The starting design is a 78-residue minibinder that rests its strands, its loops and the end of its first helix against shikimate kinase from Actinomycetes.

Target sequence: MTGPQSEPSRHGRPSDPVQPVQPVQPEGGDRLIVIIGPPGAGKSTVGRRLALALDVPFIDTDASIEATTGMKIPEIFIDHGEAYFRERERAAVITALSRESGVVSLGGGAVLDPETRRDLAAHTVVLLMASLAAAAPRVGLTGSRPLLLGSPRREWLRLMRERAPIYRGCATITVDTDDVEPDGVTRRVLDGLADLSRRGDRKDED

Starting design: MRELIRILRAAIRALRESDDNSVVIRLPDGTARARYDPDYRVLTFEASTADERLTVFIKLDADGRIERMRVELEPNDR

This is the structural model for those sequences.
Amino acid sequence: MTGPQSEPSRHGRPSDPVQPVQPVQPEGGDRLIVIIGPPGAGKSTVGRRLALALDVPFIDTDASIEATTGMKIPEIFIDHGEAYFRERERAAVITALSRESGVVSLGGGAVLDPETRRDLAAHTVVLLMASLAAAAPRVGLTGSRPLLLGSPRREWLRLMRERAPIYRGCATITVDTDDVEPDGVTRRVLDGLADLSRRGDRKDED
Amino acid sequence: MRELIRILRAAIRALRESDDNSVVIRLPDGTARARYDPDYRVLTFEASTADERLTVFIKLDADGRIERMRVELEPNDR
Repeated sequence: MTGPQSEPSRHGRPSDPVQPVQPVQPEGGDRLIVIIGPPGAGKSTVGRRLALALDVPFIDTDASIEATTGMKIPEIFIDHGEAYFRERERAAVITALSRESGVVSLGGGAVLDPETRRDLAAHTVVLLMASLAAAAPRVGLTGSRPLLLGSPRREWLRLMRERAPIYRGCATITVDTDDVEPDGVTRRVLDGLADLSRRGDRKDED
Repeated sequence: MRELIRILRAAIRALRESDDNSVVIRLPDGTARARYDPDYRVLTFEASTADERLTVFIKLDADGRIERMRVELEPNDR
């Protein structure tokens, strides 16, 4: 019996890359790369660099929400509430995933929507992961003690208790970002994409 | 109003002490819900009595200080 996710094989094998190594292009008609991860993982910075390397557009769904509503996201929460924001977030994800090509960065909480998780199963998903120690300066966890929320360590633990299993469940490729500059993270992502392409599309197991 | 504020303060304390980003507090004279969205640093509090609902939205800056707040008081029945 072949491995899980057996599908009828369509046609052909992916061609091997020529040396020297070239930037990896997605194969099999799926030219979208989706980036997920917690706040402070560098999704936008790495995503823009990855899009440049792959010569495709960069789409940030948070930026798309703000552009289409004319409002900053915190103001959307304040003026219209969370349910409205989540509807706008879902719509932005649907639109971004309808593109033929691009690197799509999702807001950190977008994967909490089960329909979004279902849609992501059809795409290459890159998880950028950061530890508390590496993320703390980027998300303001090391400053003055917050008056309303308590300890920054506790806030990070709460976030990761809910999200870490979800992130890992969505990911095709996981890249740890601790102690790695954005260019290094981007190269690791490109290497992961090249490895995935050599193994063939996950949809062509037989 | 004074009851709603007392209920609100209980919800804030419960959220600070919880392992979750959301809490629900049920008291004899009303309920409250508190929720924090860590991606955007937005706190939402809702306190309800039989007659009224108080909603408070708070945006926090990177240091955890209040950057903006909005307060809405509404009747519970429509």

Every structure and binding outcome here is computed, and none is measured.

In one binder loop, Tyr40 lies against target Ile73, Phe77 and Phe85, while Asp39 forms a salt bridge with target Arg163. The binder's strands contact target Ile78, Leu148 and Leu149, and their arginines pair with target Glu75, Asp79 and Glu82. Binder residues 17 to 19 engage target Arg154 and Arg158.

## Tyr40→Trp and Val42→Leu

This variant is predicted to bind more weakly than the starting design. Tyr40 hydrogen-bonds to target Asp62 in addition to its packing, and Val42 touches target Pro74 and Phe77. Both replacements are larger, and tryptophan lacks the hydroxyl. Either could matter, but the variant cannot be placed reliably on the target.

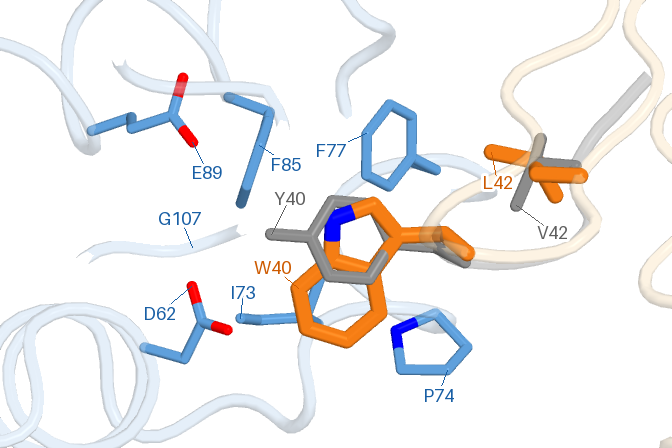
Tyr40→Trp and Val42→Leu near target Asp62, Pro74 and Phe77, with old side chains gray, new ones orange and target residues blue. The close-ups each come from a single predicted structure, whose polar contacts are dashed; some don't hold up in repeat predictions, and the text doesn't count them.

## Leu43→Phe and Ala62→Leu

Applied to the starting design, these mutations are expected to hurt. Leu43 sits against target Leu148 and Leu149, while Ala62 only grazes target Gly140. The added bulk may fit poorly, though no dependable pose shows where it goes.

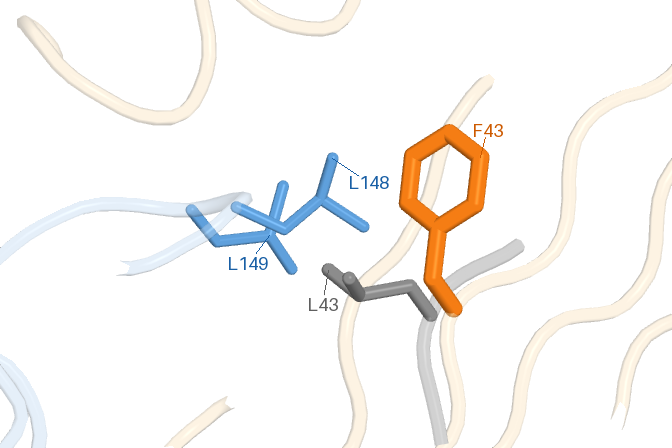
Leu43→Phe beside target Leu148 and Leu149.

## Pro38→Met and Gly64→Trp

The modelled interaction gets weaker than at the start. Pro38 contacts target Leu159, and Gly64 lies just within reach of target Pro146 and Leu147. The new contacts are uncertain, but proline and glycine often set a loop's shape, which replacing them may disturb.

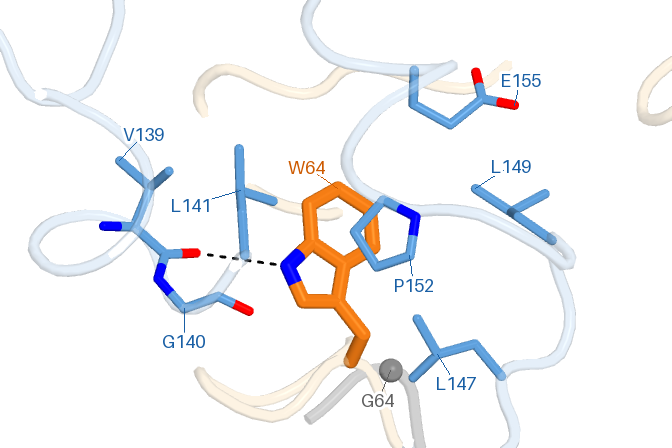
Gly64→Trp near target Val139, Leu147 and Leu149.

## Tyr40→Met and Leu60→Tyr

This variant is expected to be a weaker binder, so the starting design stays. Methionine has neither the ring of Tyr40 nor its hydroxyl for target Asp62, and tyrosine enlarges position 60 beside target Leu149. The pose is unreliable, and neither mutation can be blamed individually.

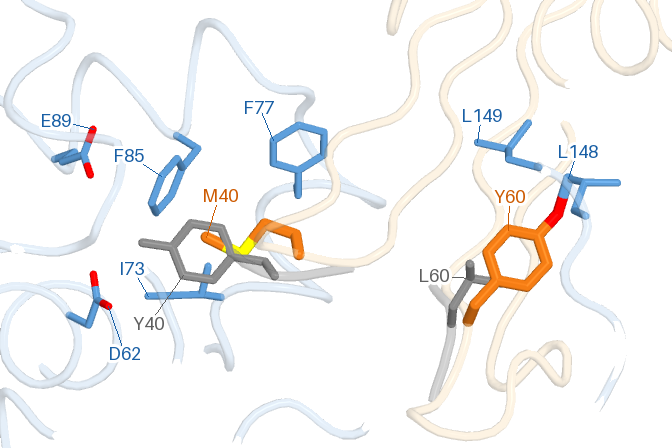
Tyr40→Met and Leu60→Tyr with target Asp62, Phe77, Phe85 and Leu149.

## Ile12→Leu and Asp37→Val

Together these are predicted to strengthen binding, and both are carried forward. Leu12 settles against target Leu148, which isoleucine hardly reaches. Val37 keeps the contact with target Phe77, giving up a salt bridge to target Arg86 but also removing a negative charge near target Glu82. Better packing, less repulsion or both could explain the gain.

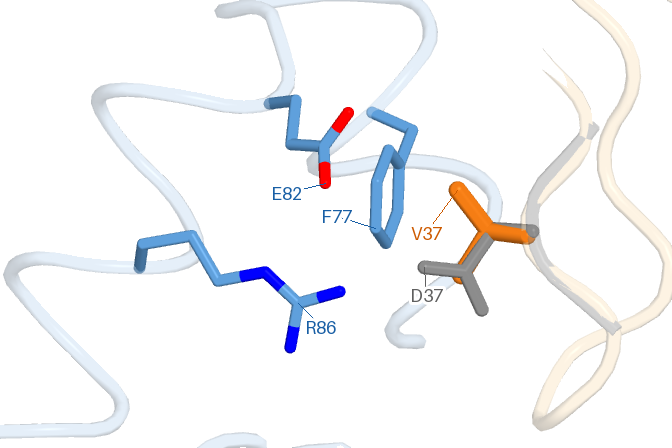
Asp37→Val beside target Phe77, Glu82 and Arg86.

## Arg35→Asn and Tyr36→Arg

Compared with the best design so far, this variant is predicted to bind more weakly. Arg35 pairs with target Glu82, while Tyr36 touches target Leu149 and hydrogen-bonds to target Glu155. Moving the positive charge along by one residue apparently does not replace these contacts, although the new arrangement is unresolved.

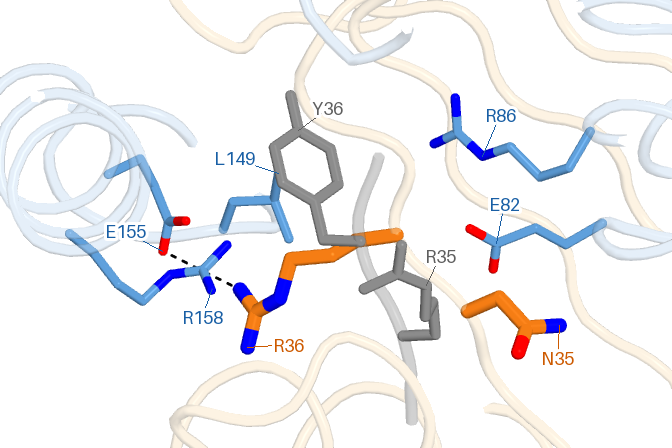
Arg35→Asn and Tyr36→Arg with target Glu82, Leu149 and Glu155.

## Arg16→Val and Asp19→Tyr

Predicted binding is about the same, and neither mutation is kept. Val16 retains contact with target Leu149 and a backbone hydrogen bond to target Arg154, but loses target Leu147 and Leu148. Tyr19 still lies against target Arg161, without aspartate's salt bridge to target Arg154. The lost contacts may contribute little, or the mutations may offset each other.

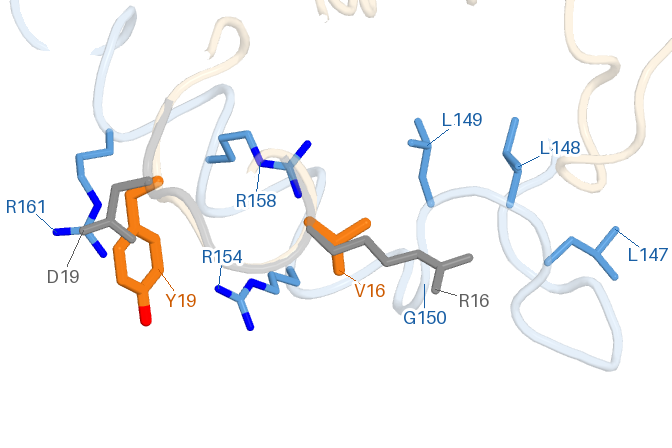
Arg16→Val and Asp19→Tyr near target Leu149, Arg154 and Arg161.

## Asn21→Trp and Asp39→Trp

This pair is expected to hurt badly. Asn21 hydrogen-bonds to target Arg158, and Asp39 bonds to the backbone of target Gly108 and Gly109 while pairing with target Arg163. Large rings probably suit such polar contacts poorly, but the variant has no trustworthy pose to confirm this.

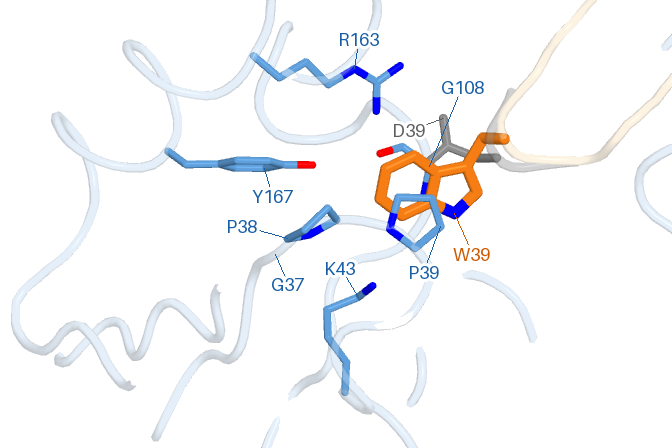
Asp39→Trp near target Pro39, Gly108 and Arg163.

## Phe57→Arg

The modelled interaction gets much stronger, and Arg57 is kept. Phenylalanine lies against target Phe77 and Ile78, whereas arginine contacts target Ile78 and Gly81 and hydrogen-bonds to the Ile78 backbone. Backbone carbonyls near the end of a helix often welcome a positively charged donor, which may explain the gain. Nearby, binder Lys59 gains contact with target Ile78, and binder Arg68 pairs with target Asp79.

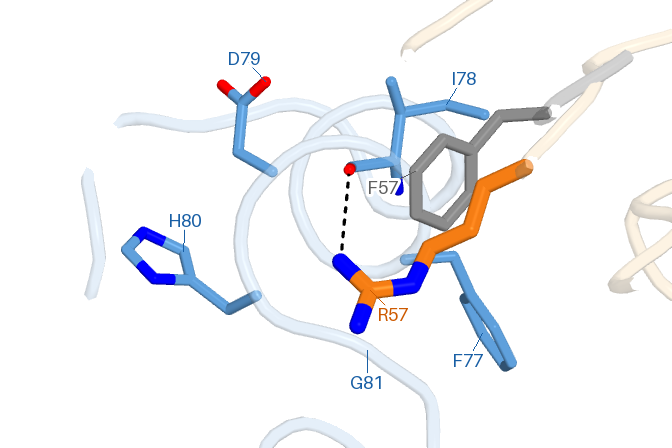
Phe57→Arg beside target Phe77, Ile78 and Gly81.

## Asn21→Leu and Arg57→Phe

These mutations are predicted to weaken binding sharply. Leu21 touches target Arg158 as asparagine does, and also reaches target Glu162. Phe57 keeps target Ile78 but loses the backbone hydrogen bond and the contact with target Gly81. Undoing the previous mutation is the likely cause, leaving the effect of Leu21 unclear.

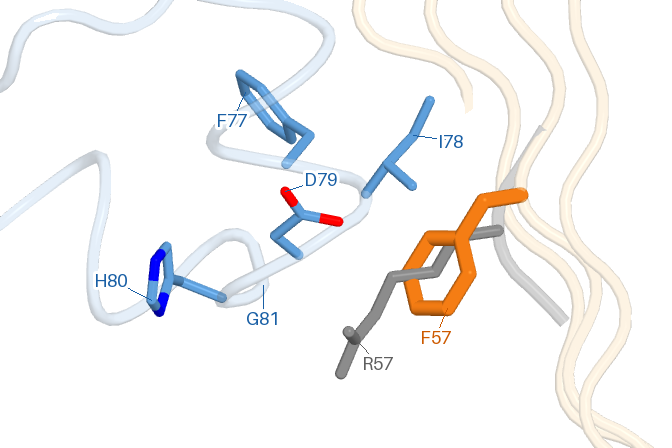
Arg57→Phe beside target Ile78 and Gly81.

## Asp39→His

The result is expected to be a much weaker binder than the best design so far. Histidine preserves packing with target Pro39 and Gly108 and hydrogen-bonds to the Gly108 backbone, but the salt bridge to target Arg163 becomes a hydrogen bond. This suggests that the negative charge matters, although binder Leu12 also loses touch with target Leu148.

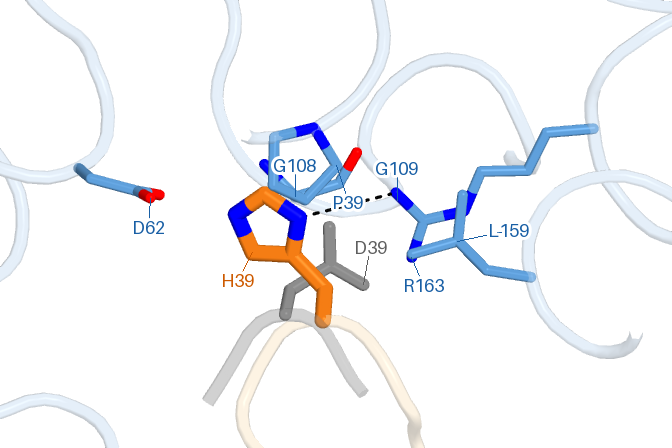
Asp39→His with target Pro39, Gly108 and Arg163.

## Leu15→Phe and Asp19→Asn

This variant is predicted to bind more tightly and becomes the best design so far. Phe15 rests on target Leu149 and Arg158, which leucine only brushes, and makes a backbone hydrogen bond to the latter. Asn19 trades the salt bridge with target Arg154 for a hydrogen bond and adds contacts with target Arg161. Binder Asn21 and Arg35 also gain polar contacts with target Glu162. Either mutation could be responsible.

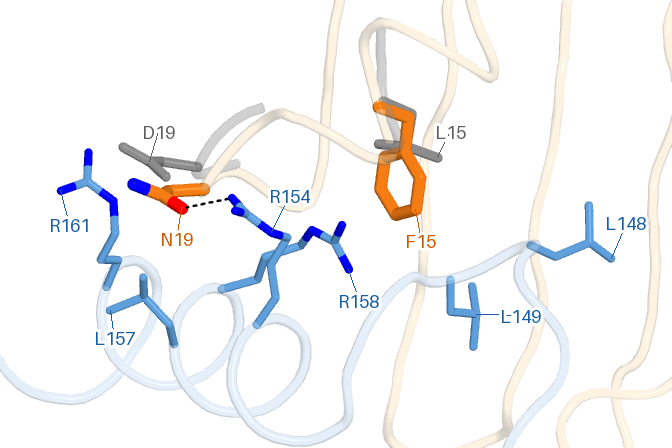
Leu15→Phe and Asp19→Asn near target Leu149, Arg154, Arg158 and Arg161.

## Arg35→Tyr

With this single mutation, the modelled interaction gets far weaker. Arginine forms salt bridges with target Glu82 and Glu162, whereas tyrosine merely leans on Glu82. Binder Asn21 also loses its bond to target Glu162. A positive charge seems valuable here despite the nearby target Arg86.

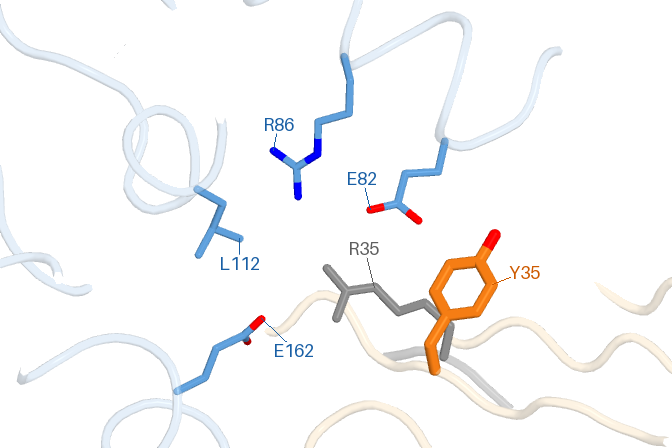
Arg35→Tyr among target Glu82, Arg86 and Glu162.

## Asp20→Ser

This mutation is expected to make little difference and is not kept. Aspartate pairs with target Arg161, while serine only skims target Arg158. The salt bridge appears dispensable, perhaps because water competes well for both charges.

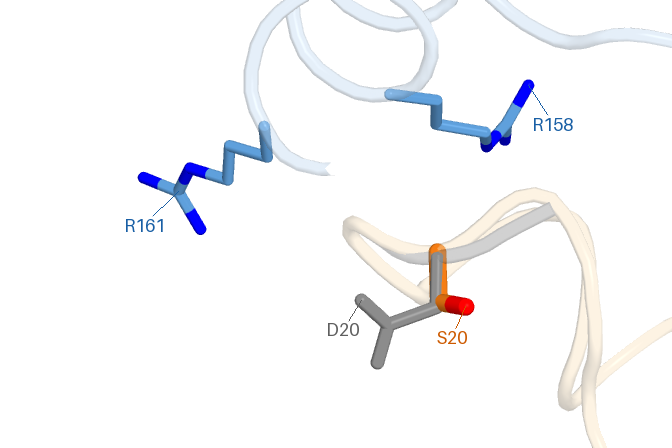
Asp20→Ser near target Arg158 and Arg161.

## Asn21→Ser and Asp39→Met

The variant is predicted to bind much more weakly. Ser21 keeps the hydrogen bond to target Glu162 but leaves target Arg158. Met39 touches target Pro39 and Gly108, without the hydrogen bond to Gly108 or the salt bridge to target Arg163. As with histidine, the lost charge is a plausible cause, though Ser21 may contribute.

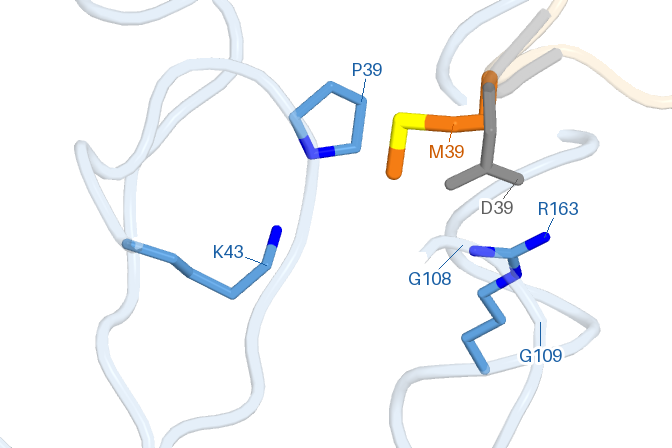
Asp39→Met with target Pro39, Gly108 and Arg163.

## The final design and what the target wants

The best design overall carries Ile12→Leu, Leu15→Phe, Asp19→Asn, Asp37→Val and Phe57→Arg. It has a confidently modelled interface and is predicted to bind much more tightly than the starting design.

Final design: MRELIRILRAALRAFRESNDNSVVIRLPDGTARARYVPDYRVLTFEASTADERLTVRIKLDADGRIERMRVELEPNDR

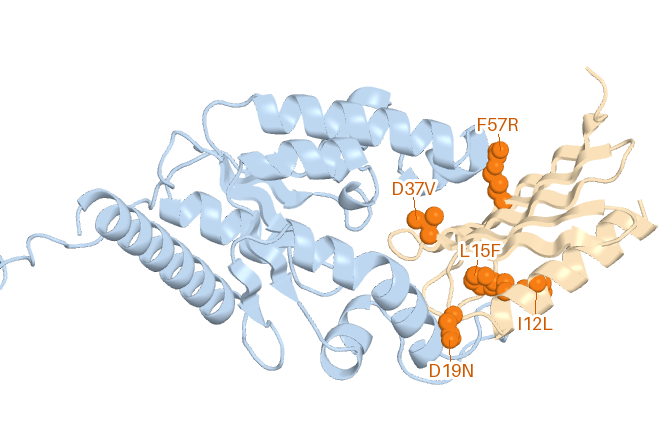
The final complex, with the target pale blue, the binder pale orange and the mutated side chains as orange spheres.

The predictions most clearly favor three charged binder residues, each tested by a single mutation: Asp39 facing target Arg163, Arg35 between target Glu82 and Glu162, and Arg57 donating a hydrogen bond to the backbone of target Ile78. Salt bridges from binder positions 19 and 20 appear less important.

Paired mutations give softer support for hydrophobic side chains at binder positions 12, 15 and 37: leucine against target Leu148, phenylalanine against target Leu149 and Arg158, and valine against target Phe77. They also favor asparagine at 19 and keeping Tyr40, which combines aromatic packing with a hydrogen bond to target Asp62.

The predictions argue against trading the key charges for neutral side chains, and against adding bulk indiscriminately: every variant that puts tryptophan in a loop is expected to bind more weakly.